The target was a four helix bundle protein from Gemmatimonadota.

Target sequence: MKPHERFVAWQQCHRLTLLTYQLTQAFPKSELYGITSQMRRSAYSAAANIVEGCAKRGASEFRRFLDISLGSLAELSYFALLARDLKFLSHDAWLEFERVHEVAGKTTMGLHRAMARRAARGPQTFKPPNRQTA

Starting antibody Fv, with heavy (HC) and light (LC) chains each numbered sequentially: VH: QVQLQESGPGLVKPSQTLSLTCSFSGFSLSETGMGVGWIRQPSGKGLEWLAHISWDDKKNYNPSLKSRLTISKDTSKNQVSLKITSVTAADTAVYFCARLMGNFSSLYSWGQGTLVTVSS VL: DIQMTQSTSSLSASVGDRVTITCRASQSIGYKLNWYQQKPGKAVKLLIYWTLIVHSGVPSRFSGSGSGTDYTLTISSLQQEDFATYFCQQSYGTSSTFGQGTKLEIK

Co-folded model of the target and the binder:
């Protein structure tokens, strides 16, 4: 079991990435290097930055990568809204996406908060967290 | 809010053509990524996928039944039809239609099913 | 044609038990594995799609896992309403196939 697999935040970002690939399969082929590529990149970037951050030393460094994950999640939400408004996503598909995205965002923010608390205590207290919600 | 309802003949004689209609509400096949599929279940047995049709009129058929199956849609009526030619007793089953989203990945909402019996 | 095998056709368990149901594909299916619940007199219900995504309205005690050819549905603490037949389905190819089903019965 790899270190990142314990984090609920990573599990939820991975689920969101799979959903993003599923839904973007129906997008126009003309968008393969446009919105399709951008959405897929934003999705896997959120998950991949959790993987990289948990391999680093210290809660402060992990927080820096979690900030990147949160930024990628925000970018992804915008692309989903854009895809809906362009009629690439149906309303129902967009609702399903937003449900999964919300869980990924909440768990990633929870992990970010946990790392903020550890960074405030100093570097000697850092251990990679094993948290079910974050 | 999504609802699907199957309708069919109930009883069909061997060698005839079975015609089924799925009427649905809460979504449209004019919406990108939407589709409807057909699944059947013989009494006491498992589920067998038959065919599906998507918003862009792409069709996919169960290869073991492909020569006997025809799926079509009427987007303006929110209906999808399935025909099965040359029926035998092996085609006796409950027939379901179901909504798909994306490229035929998951059967999100199912109808209640309609029983079709093939008997002389 | 991708064959899906649920090696256990019937499984007995008690309320509160942790239950696992397995499904094997004849080739790798890239996480495109769905789970459905069927009860007599009820519409078939999607539980989990793409191996991991729990469908809206499905209780959190249901989870999925797996990759490649081997997939698992888990019910963490079995409830009375969970006694039903469970089917896996691959949606990897242009055609789709279901496993044979696993009937979960009261012990």
């Amino acid at each position: 079991m790899k270190p990142h697999e314990r984090f609920v935040a990573w599990q939820q970002c991975h689920r969101l990435t799979l959903l993003t690939y599923q839904l973007t399969q129906a997008f126009p082929k003309s968008e393969l290097y446009g919105i399709t590529s951008q959405m897929r990149r934003s999705a896997y970037s959120a998950a991949a930055n959790i993987v990289e951050g948990c391999a680093k030393r210290g809660a402060s460094e992990f927080r820096r990568f979690l900030d990147i994950s949160l930024g990628s999640l925000a970018e992804l939400s915008y692309f989903a809204l854009l895809a809906r408004d362009l009629k690439f996503l149906s309303h129902d598909a967009w609702l399903e996406f937003e449900r999964v995205h919300e869980v990924a965002g909440k768990t990633t923010m929870g992990l970010h908060r946990a790392m903020a608390r550890r960074a405030a205590r100093g570097p000697q207290t850092f251990k990679p967290p094993n948290r079910q919600t974050a | 809010q999504v609802q699907l309802q199957e309708s069919g003949p109930g009883l069909v004689k061997p060698s005839q053509t079975l015609s089924l209609t799925c009427s649905f509400s809460g979504f449209s096949l004019s919406e990108t990524g939407m589709g409807v599929g057909w699944i059947r279940q013989p009494s006491g047995k498992g589920l067998e996928w038959l065919a599906h049709i998507s918003w862009d009129d792409k069709k996919n058929y169960n290869p073991s039944l492909k020569s006997r199956l025809t799926i079509s849609k009427d987007t303006s009526k929110n209906q999808v039809s399935l025909k099965i030619t040359s029926v035998t007793a092996a085609d006796t089953a409950v027939y379901f239609c179901a909504r798909l989203m994306g490229n035929f990945s998951s059967l999100y909402s199912w109808g209640q099913g309609t029983l079709v019996t093939v008997s002389s | 044609d991708i064959q899906m095998t649920q090696s256990t056709s019937s499984l007995s368990a008690s309320v509160g038990d942790r239950v696992t149901i397995t499904c094997r594909a004849s080739q790798s299916i890239g996480y495109k594995l769905n789970w459905y619940q069927q009860k007599p007199g009820k519409a078939v219900k999607l539980l989990i799609y793409w191996t991991l995504i729990v469908h809206s309205g499905v209780p959190s005690r249901f989870s999925g896992s797996g990759s490649g050819t081997d997939y698992t549905l888990t019910i963490s603490s079995l409830q009375q309403e969970d006694f039903a037949t469970y089917f896996c389905q691959q949606s990897y190819g242009t055609s789709s196939t279901f496993g044979q089903g696993t009937k979960l019965e009261i012990k």

All structures and binding changes were computed predictions, not measurements.

The first mutant carried HC E31I, replacing a CDR-H1 glutamate that rested against target S90. Owing to this mutation, the predicted complex weakened sharply, and the starting design remained the current lead. No reliable binding mode emerged, but a branched hydrocarbon may have suited this polar loop residue poorly.

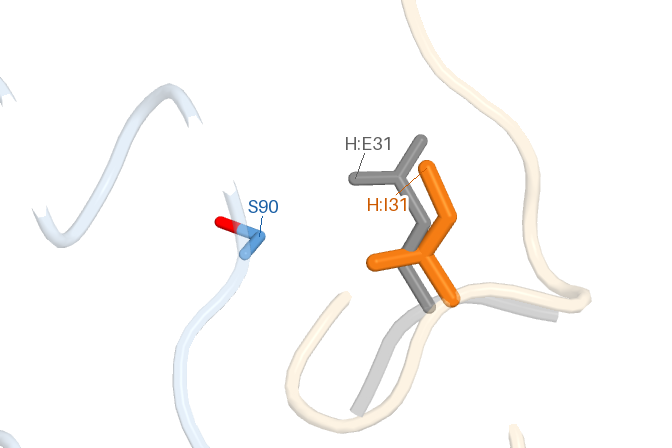
HC E31I is overlaid on the earlier pose beside target S90, with the old side chain gray, the new one orange and the target blue. The close-ups each come from a single predicted structure, whose polar contacts are dashed; the text goes by what most predictions agree on, which may be fewer bonds.

The second mutant combined HC W55L, N103G and Y108H. HC W55 had contacted target A26, HC N103 had met target Q25, and HC Y108 had grazed target Q22 and E96. On this prediction, the trio made binding far weaker. The antibody could not be placed with confidence. Trimming the side chains against target Q25 and A26 plausibly removed support, though no single mutation could be blamed.

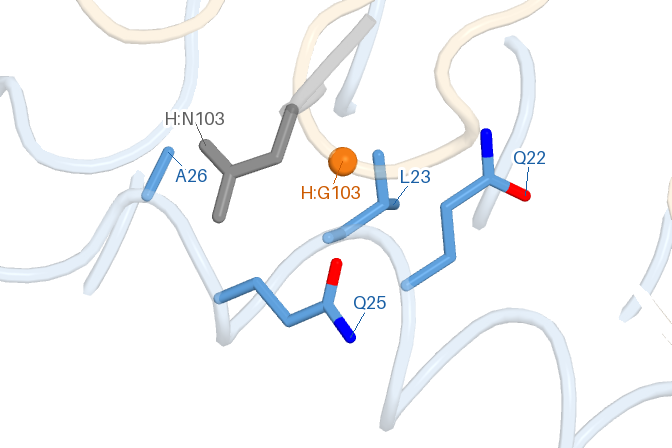
HC N103G is overlaid on the earlier pose near target Q22, L23, Q25 and A26.

LC K32T shortened a CDR-L1 lysine that only brushed target Q25. Grafting it onto the current lead greatly loosened the modelled grip on the target. No dependable pose remained, and so faint an original contact did not explain so large a loss.

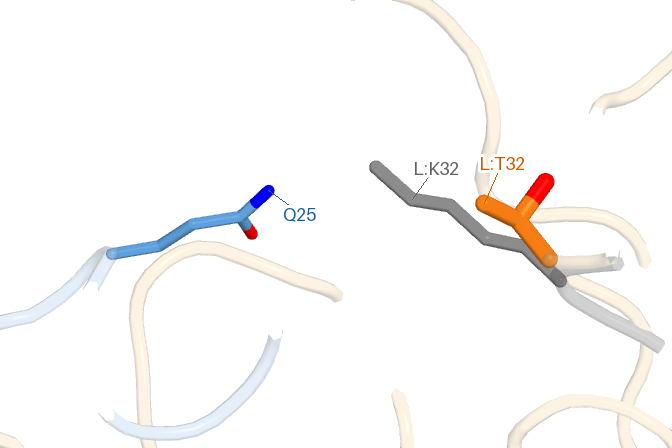
LC K32T is shown with target Q25.

Next came HC S105F and S106N with LC K32R. In CDR-H3, S105 had leaned on target Q22 and its neighbouring serine had skimmed it, while the LC lysine lay at the edge of target Q25. With these mutations, the computed complex became much weaker. Its geometry was uncertain. Larger side chains may have crowded target Q22, but their effect could not be separated from that of the arginine.

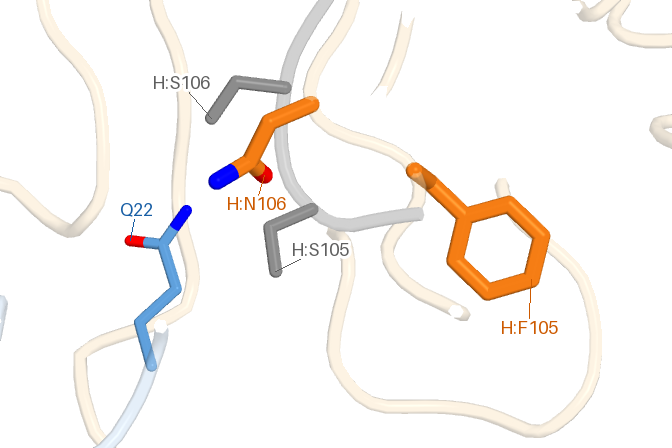
HC S105F and S106N are shown with target Q22.

Another mutant joined HC T32R to LC H55Y and S56G. The threonine had touched target A26 and F88 and hydrogen-bonded to the target K87 backbone, while both CDR-L2 residues had scarcely reached target E96 and R99. The prediction was for stronger binding, and all three mutations entered the current lead.

HC R32 now hydrogen-bonded to the target A26 backbone and lay against target P28 and F88. LC Y55 settled against target E96, whereas LC G56 stayed peripheral. Elsewhere, HC F104 gained contact with target Q22 and Q25, and LC Y31 left target L18. The arginine's reach and the tyrosine's broader ring could both have helped.

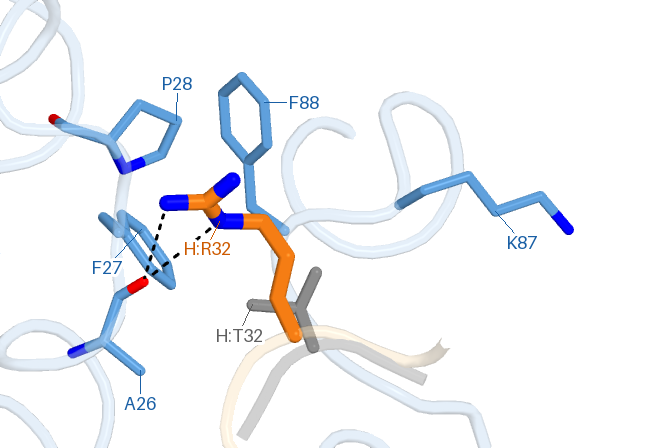
HC T32R is shown among target A26, F27, P28, K87 and F88.

LC I53H exchanged a CDR-L2 isoleucine that sat on target L19. Adding it to the current lead was predicted to loosen the grip severely. There was no trustworthy pose to inspect, but a polar imidazole was probably a poor partner for the leucine on this helix.

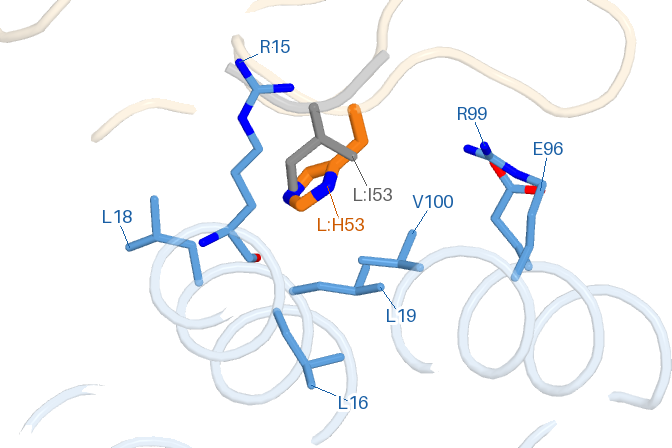
LC I53H is shown with target R15, L16, L18, L19, E96, R99 and V100.

HC G33V was then tried with LC Y49Q and L52D. The glycine had lain just within reach of target A26. LC Y49, a framework residue, had contacted target L19, Q22 and E96, hydrogen-bonding to the last, and LC L52 had held target R15 through packing and a backbone hydrogen bond. As a result of these mutations, the modelled complex weakened drastically. It had no well-defined arrangement. Loss of the aromatic ring, a new charge beside the target's leucines or added bulk in CDR-H1 might each have contributed.

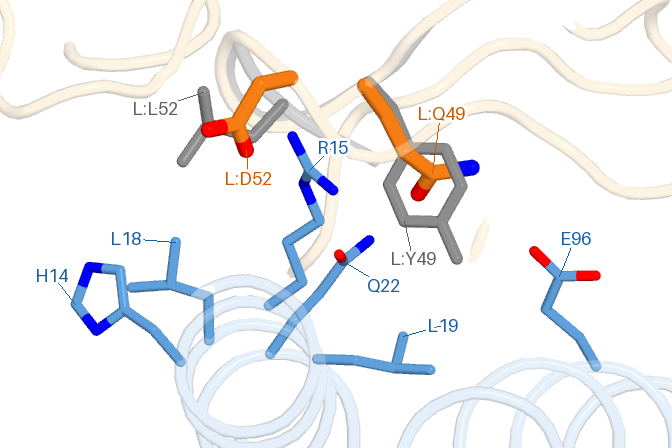
LC Y49Q and L52D are overlaid on the earlier pose with target H14, R15, L18, L19, Q22 and E96.

HC G102T added a side chain where a CDR-H3 glycine had lightly touched target Q22. By this prediction, it made binding much weaker. No convincing pose was found. The loop may have needed glycine's small size, or backbone angles that a branched residue adopts poorly.

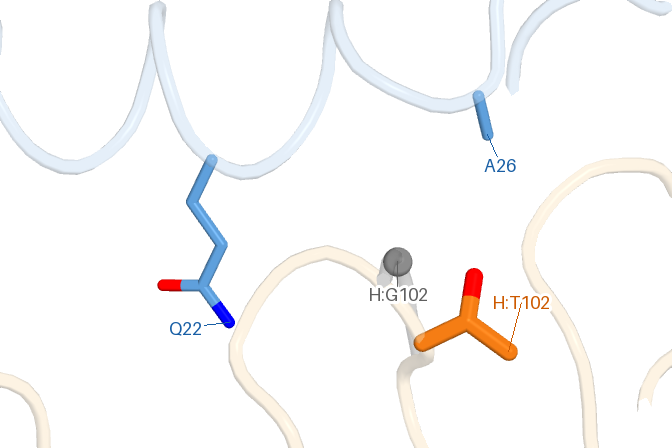
HC G102T is overlaid on the earlier pose near target Q22 and A26.

HC F104D replaced a CDR-H3 phenylalanine lying across target Q22 and Q25. Introducing it greatly improved the predicted grip, and this mutant became the current lead. The aspartate kept contact with target Q22. HC N103 gained packing against target A26, LC W50 against target Q25 and LC I53 against target L18, although HC N103 lost a hydrogen bond to the target Q25 backbone and LC Y49 left target Q22. A small polar residue probably suited the glutamines better than a bulky ring and let its neighbours settle closer.

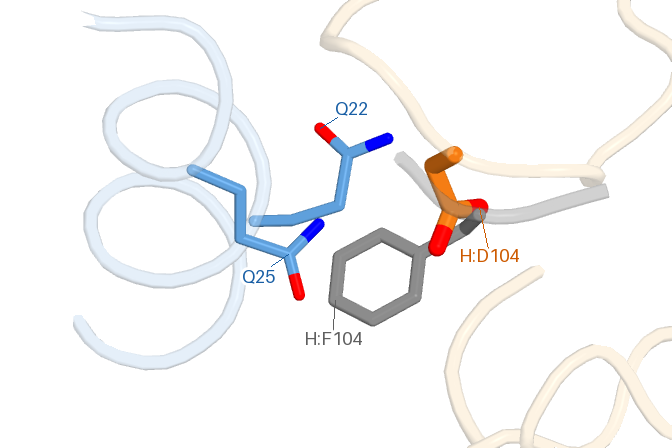
HC F104D is shown with target Q22 and Q25.

LC L52G removed a side chain that rested on target L18, at a position that also made a backbone hydrogen bond to target R15. Owing to the mutation, the predicted complex weakened, so the leucine stayed. The hydrogen bond survived, but this position's packing did not. New hydrogen bonds to target Q22 from HC G102 and LC K32, and the return of LC Y31 to target L18, came with lost HC contacts at target Q22, A26 and D92. The leucine's nonpolar cover of the helix seemed to matter beyond its backbone bond.

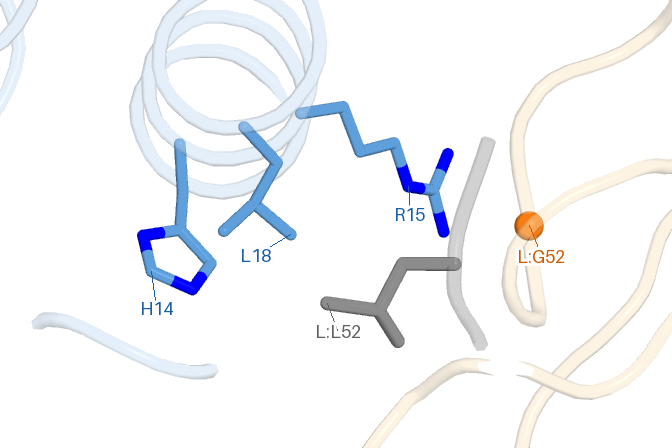
LC L52G is shown with target H14, R15 and L18.

HC R32V altered the arginine that by then spanned target A26, F27, P28 and F88 and hydrogen-bonded to the A26 backbone. On this prediction, valine made binding weaker, and arginine was retained. Valine still touched target A26 and F88 but lost the hydrogen bond and the reach to F27 and P28. Like the original threonine, it was probably too short to span this loop surface.

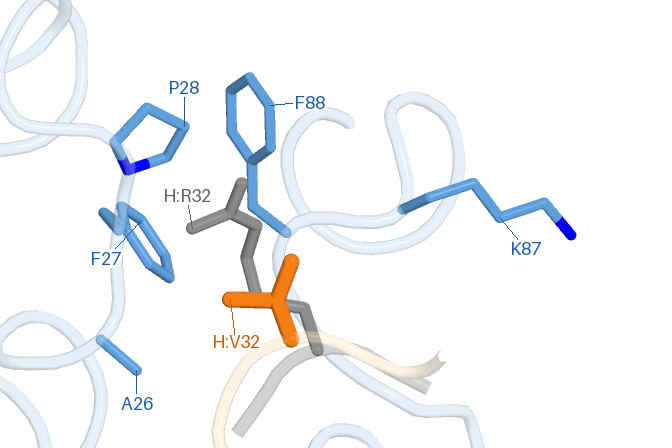
HC R32V is shown among target A26, F27, P28, K87 and F88.

LC Y55D swapped out the tyrosine lying against target E96. Placing it in the current lead loosened the computed grip by a wide margin. The pose became unreliable. A likely cause was the loss of the ring, compounded by repulsion between the aspartate and the target glutamate.

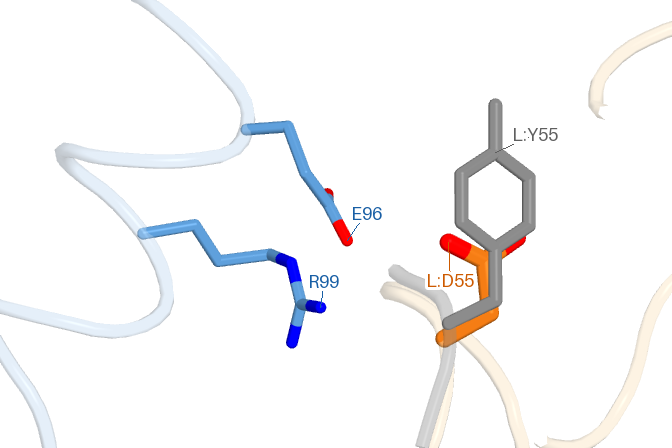
LC Y55D is overlaid on the earlier pose beside target E96 and R99.

HC M101Y changed a CDR-H3 methionine that contacted target D92 and A93. With this mutation, the modelled complex strengthened, and the tyrosine joined the current lead. It lay against target L23, S90 and A93 and hydrogen-bonded to the S90 backbone. Backbone hydrogen bonds also appeared from HC G102 to target Q25 and from LC G56 to target E96, while HC E31 left target S90 and HC R32 lost its packing against target A26 and F88. A ring that reached the leucine while anchoring a polar group apparently outweighed those losses.

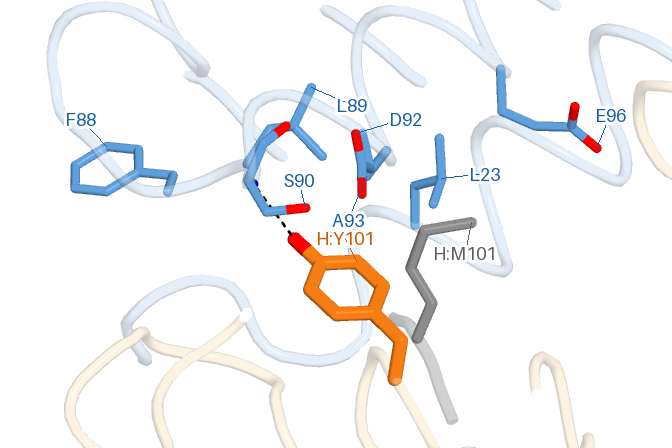
HC M101Y is shown with target L23, F88, L89, S90, D92, A93 and E96.

LC W50R, I53F and Y55W were made together in CDR-L2. The tryptophan had covered target L18, Y21, Q22 and Q25, the isoleucine target L18 and L19, and the tyrosine target E96. The set was predicted to make binding far weaker. No credible complex remained. Losing the broad indole at LC position 50 was a plausible cause, but so was crowding by the two enlarged residues.

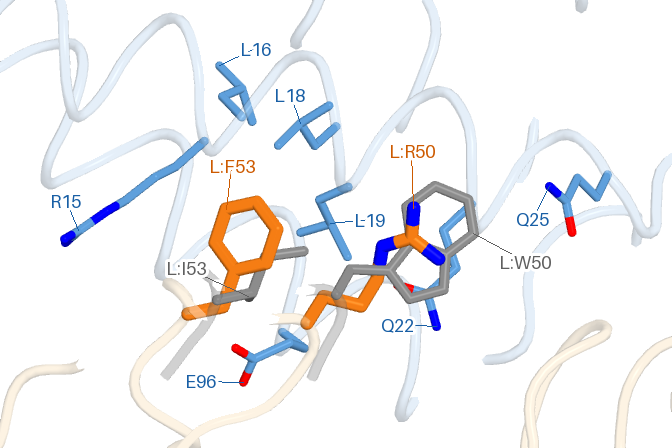
LC W50R and I53F are shown with target R15, L16, L18, L19, Q22, Q25 and E96.

HC Y101W enlarged the ring that touched target L23, S90 and A93 and hydrogen-bonded to the S90 backbone. Grafting it onto the current lead loosened the predicted grip, so tyrosine was kept. Tryptophan contacted target L23, A93 and E96 and made a backbone hydrogen bond to target Q22. HC R32 regained packing with target A26, and HC R99 formed a salt bridge with target D92. Like methionine, however, tryptophan lacked the bond to target S90, which may explain why tyrosine outranked both.

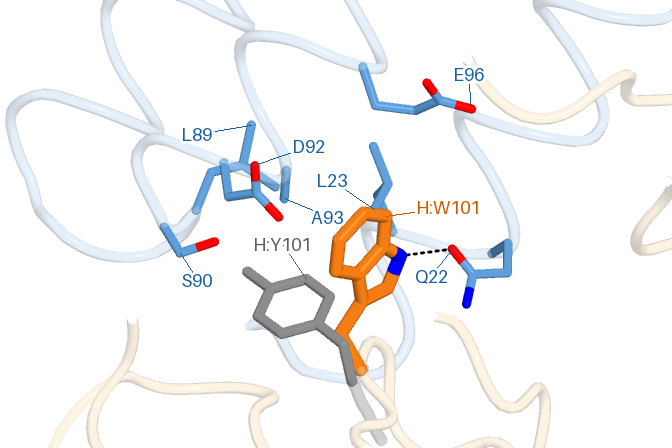
HC Y101W is shown with target Q22, L23, L89, S90, D92, A93 and E96.

The best design carried HC T32R, M101Y and F104D with LC H55Y and S56G. Its interface was confidently modelled, and its predicted binding ranked far above that of the start.

Its sequence was: VH: QVQLQESGPGLVKPSQTLSLTCSFSGFSLSERGMGVGWIRQPSGKGLEWLAHISWDDKKNYNPSLKSRLTISKDTSKNQVSLKITSVTAADTAVYFCARLYGNDSSLYSWGQGTLVTVSS VL: DIQMTQSTSSLSASVGDRVTITCRASQSIGYKLNWYQQKPGKAVKLLIYWTLIVYGGVPSRFSGSGSGTDYTLTISSLQQEDFATYFCQQSYGTSSTFGQGTKLEIK

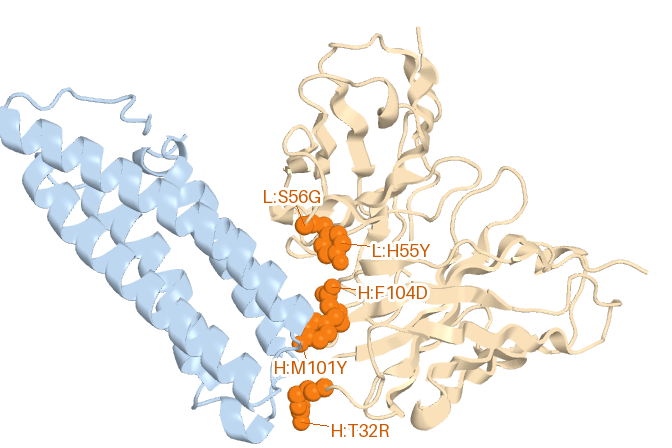
The whole final complex is shown with the target pale blue, the binder pale orange and the side chains that differ from the start as orange spheres.

Overall, the predictions favored nonpolar and aromatic cover over target L18 and L19, supplied by LC Y49, W50, L52 and I53. LC Y49 and Y55 met target E96, and CDR-L2 backbone hydrogen bonds secured target R15, E96 and R99. On the HC, they favored a long hydrogen-bond donor at position 32 for the target A26 to P28 loop, tyrosine at 101 to link target L23 with the S90 backbone, and glycine at 102. At HC 104, they preferred a small polar aspartate, which hydrogen-bonded to target Q22 in the best design.

They argued against bulk near target Q22, histidine against target L19, an acid beside target E96 and removal of the LC L52 side chain. They also favored keeping HC E31 and LC K32, despite their modest contacts. Preferences at positions changed only in combination, including LC Y49, LC W50 and HC W55, remained less certain.